Nanobody recognition of a DUF3486 family protein

The surface this nanobody covers, on a DUF3486 family protein from Burkholderiales, is mostly helical. A patch of valine, leucine and methionine lies among charged and polar side chains, with loops at its edge. The structures and binding effects described here are all predicted by computation, and none has been measured.

Target sequence: MDAPALPPDEVGPQLEGKAKAIGDLDSLVQALLTALPASKPWQRQLRMHLADVDRVSQVLRLVVAMGRSEQEVNQAAGELLAAMRAAKASVNGGRADMGTKAAASLGFNLAQKVVASLSK

Starting nanobody: QVQLVESGGGLVQAGGSLRLSCAASGRLDSSYIVGWFRQAPGKEREIVGAILSPGGRTYYADSVRGRVTISRDYAQNTVYLQMNSLKPEDTAVYYCAALRRGYGFRYSSPSDDLYWGQGTQVTVSS

Co-folded model of the target and the binder:
């Protein structure tokens, strides 16, 4: 039995745009995880949510790069948005500094862009 | 550059176990996410699971959750897929893929960050 064909090796604008949207979010999440200490309970909670965002975003990158079905991509994208919404909610109105709250809001906006880029 | 070779496939009866290996010839350090995919005849390729860096967190598709474990050995430059309680529907060619974690806006060429092998056949008989 012949091996199944791998995804096309063409690097089109669509794949590049999807990779960029996911990469922008990944860059922000990694920056937050690097800068955020774990000494306070709210910091540890936010780090938990960001770790979930990181996990789903990396799975999503793999799924997109491997040319997976629209259903699998959309499910992972929805999980990504939900994880980032939880991260934002965990710092809203709480003890986080304004910079951290703004970064979480930016993260949620980037997650929305990822979902939009994958739905077209 | 990373070259990946899957091994460990074969014929096994339902209920049996297999361990697949994904050996890398280049550095497969903590900057790489490694995933396992499979494609059954006449079906689209689907994710089986992945092991993330750093920290070794894992992800498993619902169809295999509880029956598979992915582990990573940095010293051996190898990622493993342990499959238990195998079913005929697990019959497929299994591929590993490695994706380098991005550098923010430096995702200008995703194909340079993604590597995958030629696959190993797993056949589960009833």

Residues are numbered sequentially along each chain, not by an antibody scheme. At the start, the binder's F37, A97, L99, L114 and W116 gather around target L62 and M66, while its R101 forms salt bridges with target D26 and D54. All mutations are in the binder, and each trial builds on and is compared with the best design so far.

Trial 1 combines S53P and R57S in CDR2 with Y107R in CDR3. S53 grazes target Q58, and R57 hydrogen-bonds to the backbone of target A51, near the like charge of R55. Y107 rests on target A19, G23 and R61 and hydrogen-bonds to D26 and R61. Predicted binding is about the same. S57 only brushes target R55 and the other new residues have no lasting contact, suggesting that the original interactions are worth little on balance.

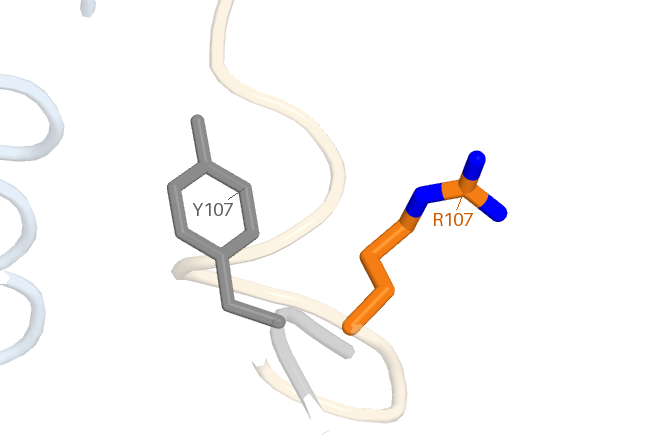
Y107R, with the old binder laid onto the new pose and no target residue near enough to draw; close-ups show old side chains in gray, new ones in orange and target residues in blue. Dashes in these pictures mark polar contacts in a single prediction; a bond that most other predictions lack is treated as absent in the text.

Trial 2 makes Y107R alone, removing the same tyrosine from target D26 and R61. It is expected neither to help nor to hurt, and the starting design stays. The arginine merely skims target K20 and R61. The tyrosine's hydrogen bonds may offer little advantage over bonds to water.

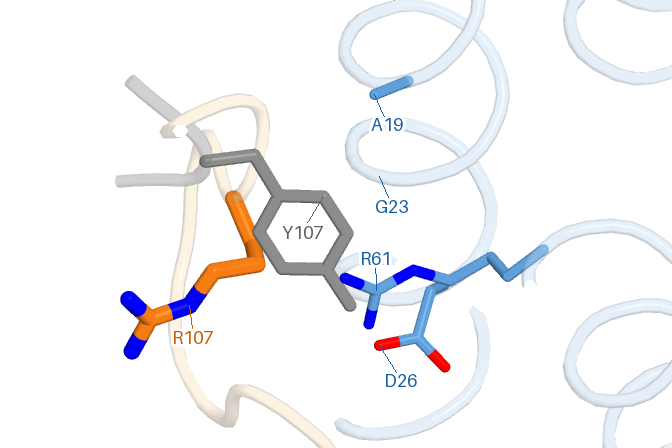
Y107R beside target A19, G23, D26 and R61.

Trial 3 makes F105G in CDR3, where the phenylalanine lies against target D24. The variant is a better predicted binder and becomes the best design so far. Glycine has no stable contact, but binder R45 gains a hydrogen bond to the backbone of target M66 and binder I47 meets target V63, while some CDR3 contacts with target A19 and R61 disappear. A nonpolar ring is a poor partner for aspartate, and a more flexible loop may let the framework settle closer.

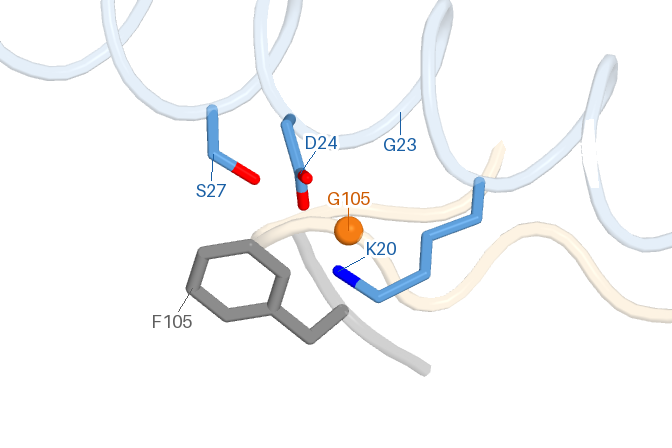
F105G beside target K20, G23, D24 and S27.

Trial 4 introduces I33D and G35H in CDR1 and P110R in CDR3. I33 contacts target Q58 and L62, G35 lightly touches target L62, and P110 sits on target L15. The set is expected to hurt greatly, and no reliable bound arrangement emerges. Charge and bulk beside the target's leucine are plausible causes, though the mutations cannot be judged separately here.

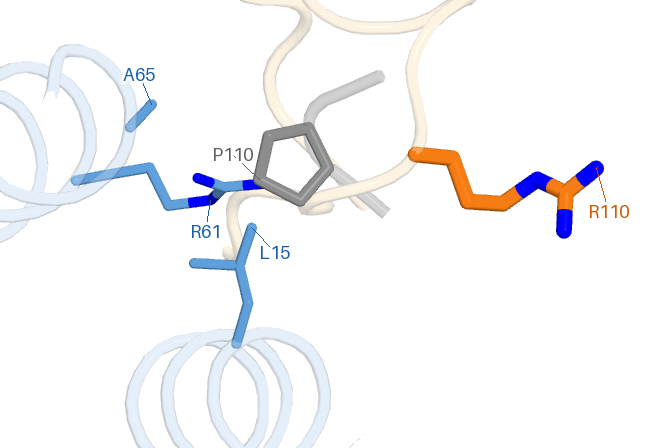
P110R, laid onto the earlier design's pose, with target L15, R61 and A65.

Trial 5 makes I33S, shortening the side chain that meets target Q58 and L62. This variant is expected to be a weaker binder. Serine hardly reaches either residue, and the backbone of binder S53 loses a hydrogen bond to target Q58. In this setting, the isoleucine's packing seems to go unreplaced.

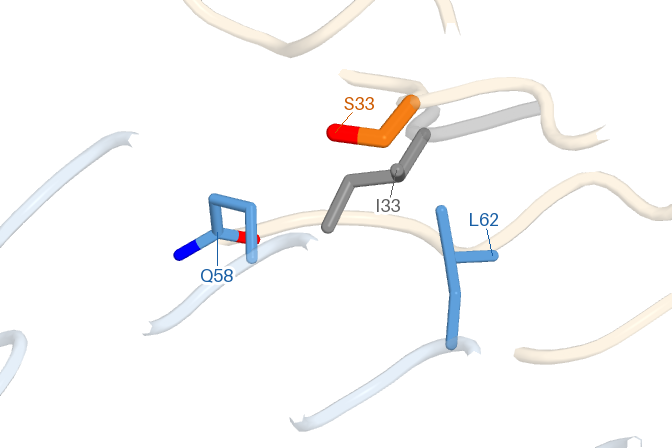
I33S beside target Q58 and L62.

Trial 6 tests S53L, at the serine whose backbone bonds to target Q58. Predicted binding is essentially unchanged, and the mutation is not kept. Leucine finds no steady partner, but new contacts elsewhere, including a salt bridge from binder R57 to target D52, may offset the lost bond.

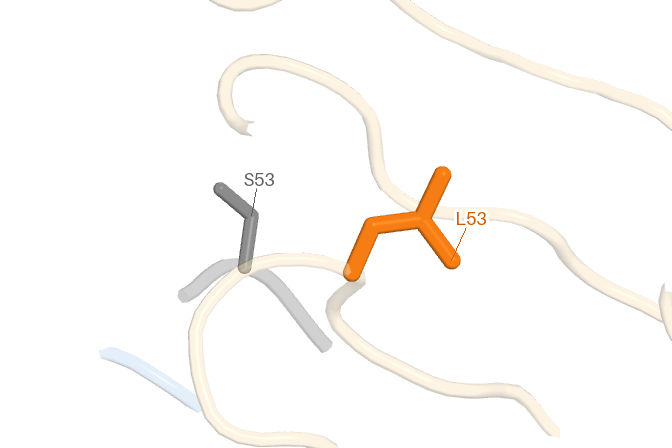
S53L, with the old binder laid onto the new pose and no target residue near enough to draw.

Trial 7 joins A50I in CDR2 to L99W and R101L in CDR3. A50 just reaches target L62, L99 presses on target R61 and L62, and R101 pairs with target D26 and D54. The result is a far poorer predicted binder that cannot be placed on the target with confidence. Larger side chains may crowd target L62, and leucine cannot replace the arginine's salt bridges.

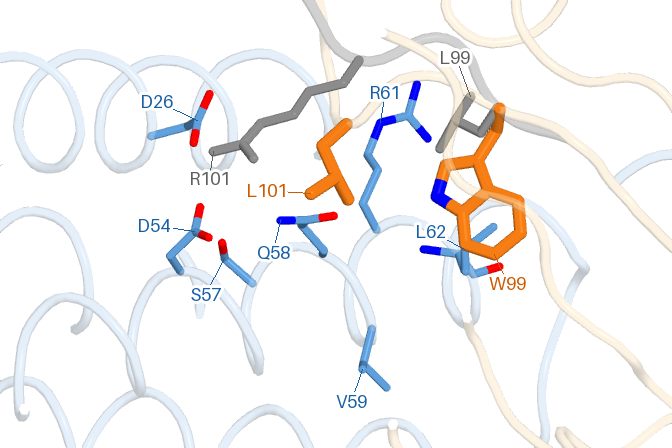
R101L and L99W, laid onto the earlier design's pose, with target D26, D54, Q58, R61 and L62.

Trial 8 makes I33T, Y59L and A97V, one in each CDR. I33 lies on target Q58 and L62, Y59 on target V59, and A97 on target M66. Together they are expected to hurt badly. With no dependable model of the complex, contacts cannot explain why, although valine may be too bulky where alanine fits.

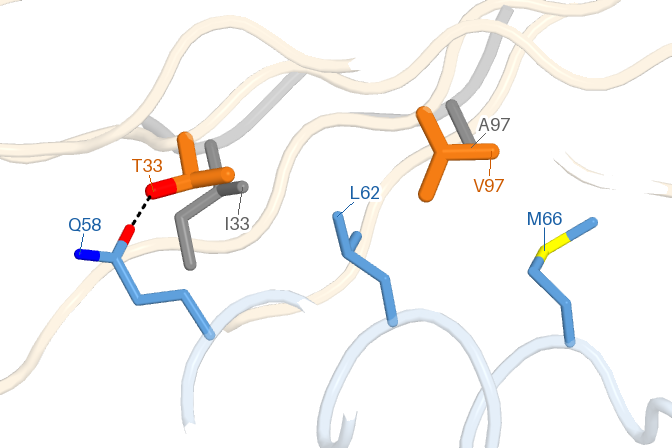
I33T and A97V with target Q58, L62 and M66.

Trial 9 pairs S53P with D113F in CDR3. S53 supplies the backbone bond to target Q58, whereas D113 has no regular partner on the target. The variant is expected to be a much weaker binder. P53 makes no lasting contact and F113 only grazes target R61, though binder Y59 gains a hydrogen bond to target Q75. The contacts do not explain so large a drop, since S53L loses the same bond without penalty.

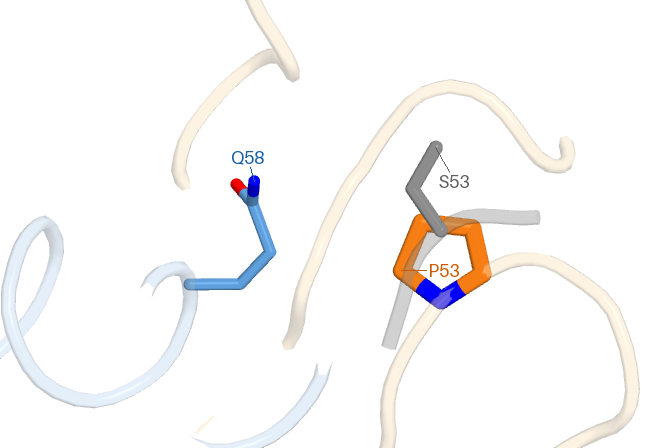
S53P beside target Q58.

Trial 10 combines I33W and Y59F with G102K in CDR3. I33 contacts target Q58 and L62, Y59 covers target V59, and G102 brushes target D26. This is a much poorer predicted binder, and its position on the target is uncertain. Tryptophan may not fit at position 33, but the other mutations could also be responsible.

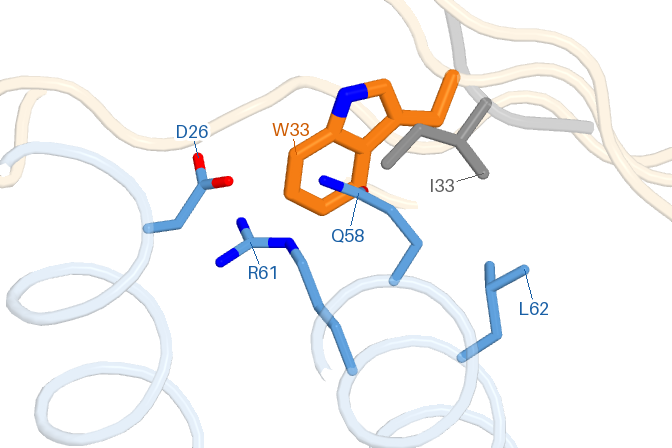
I33W with target D26, Q58, R61 and L62.

Trial 11 makes S53P, Y59W and D113F. Beforehand, S53 bonds to target Q58, Y59 touches only target V59, and D113 has no steady contact. The combination is expected to help, and all three mutations join F105G in the best design so far. W59 spreads across target V59, E72, Q75 and A76 and hydrogen-bonds to E79. P53 and F113 have no stable contacts, and binder R101 loses its salt bridge to target D26. Only Y59W separates this variant from trial 9, so it earns the credit in this background. Its broad indole ring probably bridges two helical stretches while offering an NH to the glutamate.

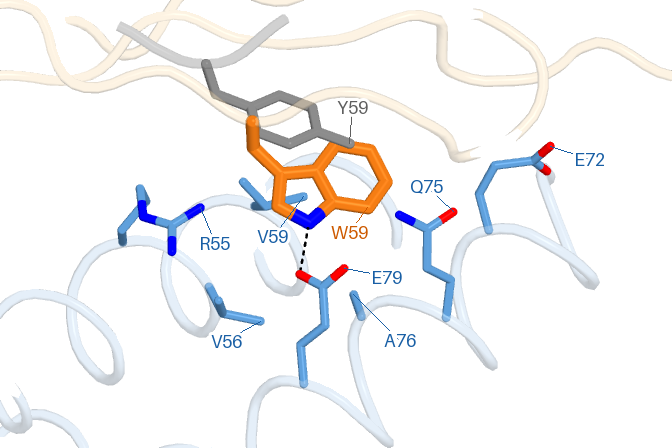
Y59W among target V59, E72, Q75, A76 and E79.

Trial 12 applies W59Y together with R100K in CDR3. W59 spans target V59 and the helix carrying E79, while R100 scarcely touches target R61. The pair is expected to hurt severely. Tyrosine retains only target V59, and the backbones of binder Y60 and D62 lose their bonds to target Q75. Lysine touches the target much as arginine does, so losing the tryptophan is the likelier cause.

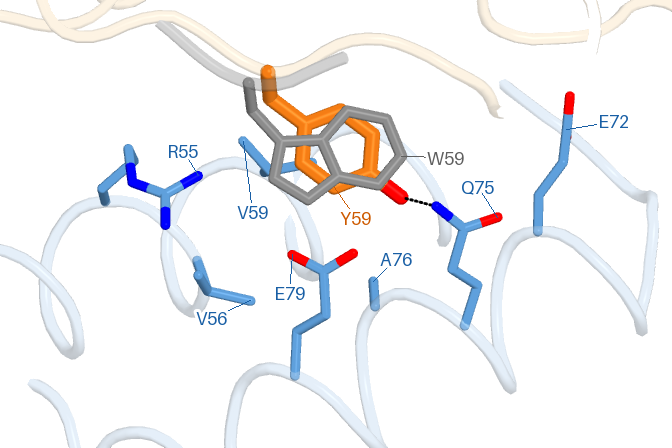
W59Y among target V59, E72, Q75, A76 and E79.

Trial 13 makes S30D and I33S in CDR1. S30 has no persistent contact, and I33 now rests on target Q58 alone. The variant is expected to be a stronger binder, and both mutations are carried forward. D30 has no steady partner, but S33 hydrogen-bonds to target Q58 and touches L62, and the backbone of binder P53 also bonds to that glutamine. Because I33S is predicted to hurt in trial 5, its effect probably depends on the altered CDR2 or on D30. Neither mutation can be credited alone.

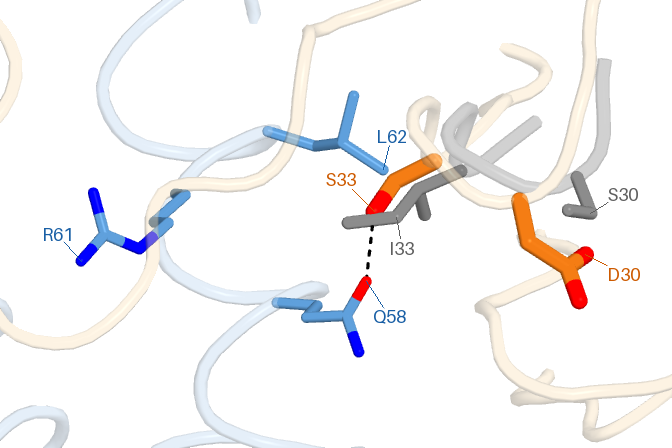
I33S and S30D with target Q58, R61 and L62.

Trial 14 tests P110R by itself, replacing the proline on target L15. No real change in binding is expected, so the proline stays. Arginine lies along target P7, D9 and L15 and hydrogen-bonds to the target backbone at P8, D9, E10 and A65, but framework contacts with target G67 and R68 are lost. The gains at one loop may simply cancel the losses at the other.

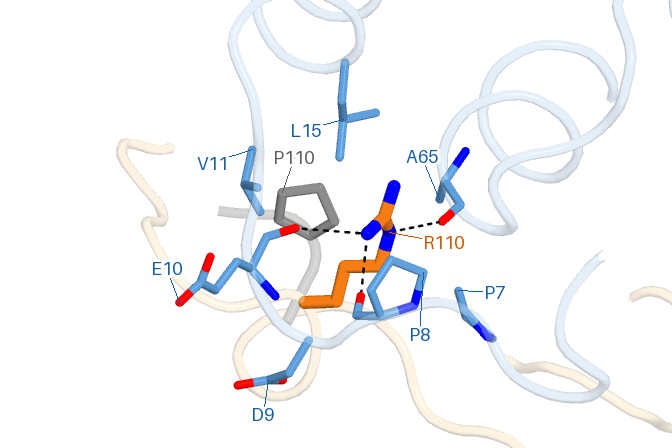
P110R with target P7, P8, D9, E10, L15 and A65.

Trial 15 combines W59Y with R106S and Y107R in CDR3. W59 contacts target V59, Q75, A76 and E79, while binder R106 and Y107 skim target K20 and A19, respectively. The outcome is a poorer predicted binder. Tyrosine again keeps only target V59, and neither new CDR3 residue holds a contact. Since Y107R is neutral in trial 2, the smaller ring at 59 is the leading suspect, though R106S may contribute.

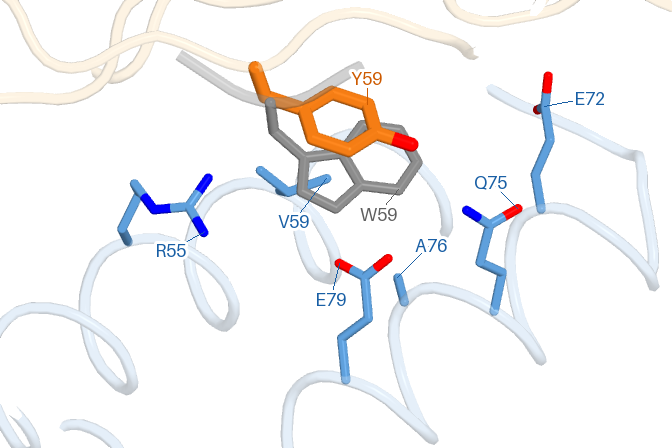
W59Y with target R55, V59, E72, Q75, A76 and E79.

Trial 16 makes P53I, where proline leans on target Q58 and bonds to it through the backbone. The mutation is expected to hurt greatly. Isoleucine keeps that bond, but the binder shifts, its S33 loses hold of target Q58 and L62, and its R57 approaches the like charge of target R55. Position 53 is tolerant in earlier backgrounds, so proline's rigidity may matter specifically for this arrangement of the loops.

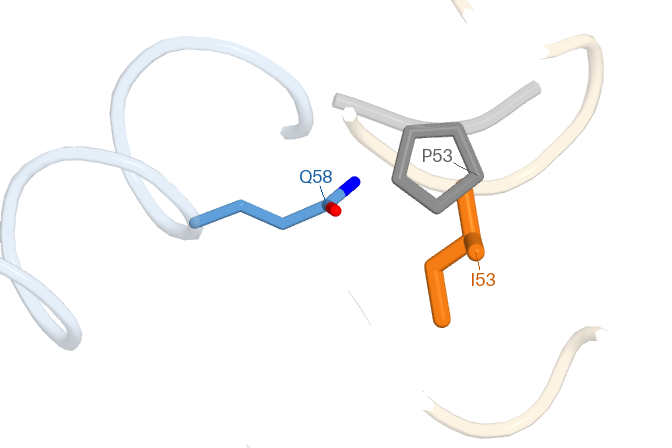
P53I beside target Q58.

Trial 17 introduces L52D and T58D in CDR2. L52 lies across target R55, Q58 and V59, and the backbone of binder T58 bonds to target R55. The variant is expected to be a far weaker binder, with no trustworthy bound structure. Despite the target's nearby arginine, burying a carboxylate in place of leucine is probably costly, although T58D may share the blame.

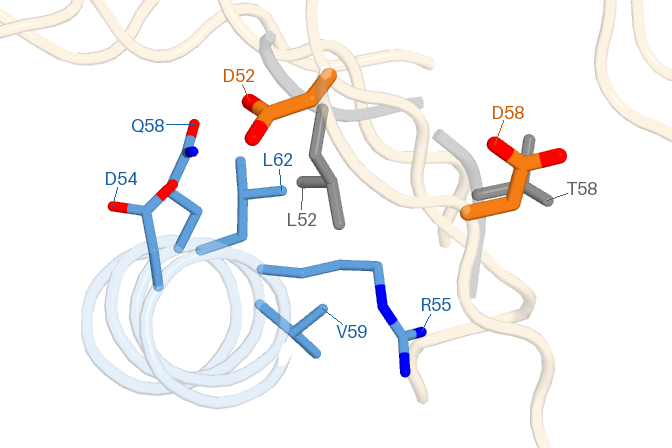
L52D and T58D, laid onto the earlier design's pose, with target D54, R55, Q58, V59 and L62.

The best design overall comes from trial 13. It carries S30D, I33S, S53P, Y59W, F105G and D113F, has a confidently modelled interface, and is a far better predicted binder than the starting nanobody.

Final nanobody: QVQLVESGGGLVQAGGSLRLSCAASGRLDDSYSVGWFRQAPGKEREIVGAILPPGGRTWYADSVRGRVTISRDYAQNTVYLQMNSLKPEDTAVYYCAALRRGYGGRYSSPSDFLYWGQGTQVTVSS

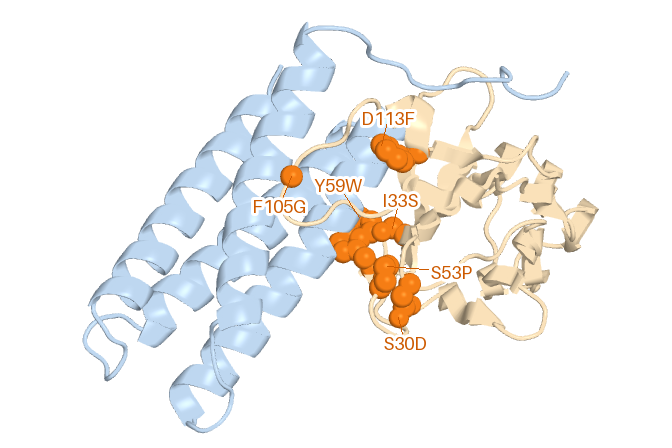
The final complex, with the target in pale blue, the binder in pale orange and side chains that differ from the start as orange spheres.

The predictions favor a binder that covers target V59, L62, V63 and M66 with nonpolar side chains, here the binder's F37, I47, L52, A97, L99 and L114. The clearest preference is for tryptophan over tyrosine at binder position 59, reaching target Q75, A76 and E79. With that tryptophan and D30 present, binder S33 and P53 suit target Q58. Around this center, binder R57 and R101 pair with target D54, and binder R45 holds target D9 and the loop at R68 and S69. Glycine is favored over phenylalanine at binder position 105, while extra polar contacts from positions 107 and 110 bring no clear gain.

The predictions argue against replacing W59, or P53 once the loops are arranged around it. Less certainly, because the evidence comes from combined mutations, they also disfavor acidic or bulkier residues facing target Q58, L62 and M66, and the loss of the positive charge at binder position 101.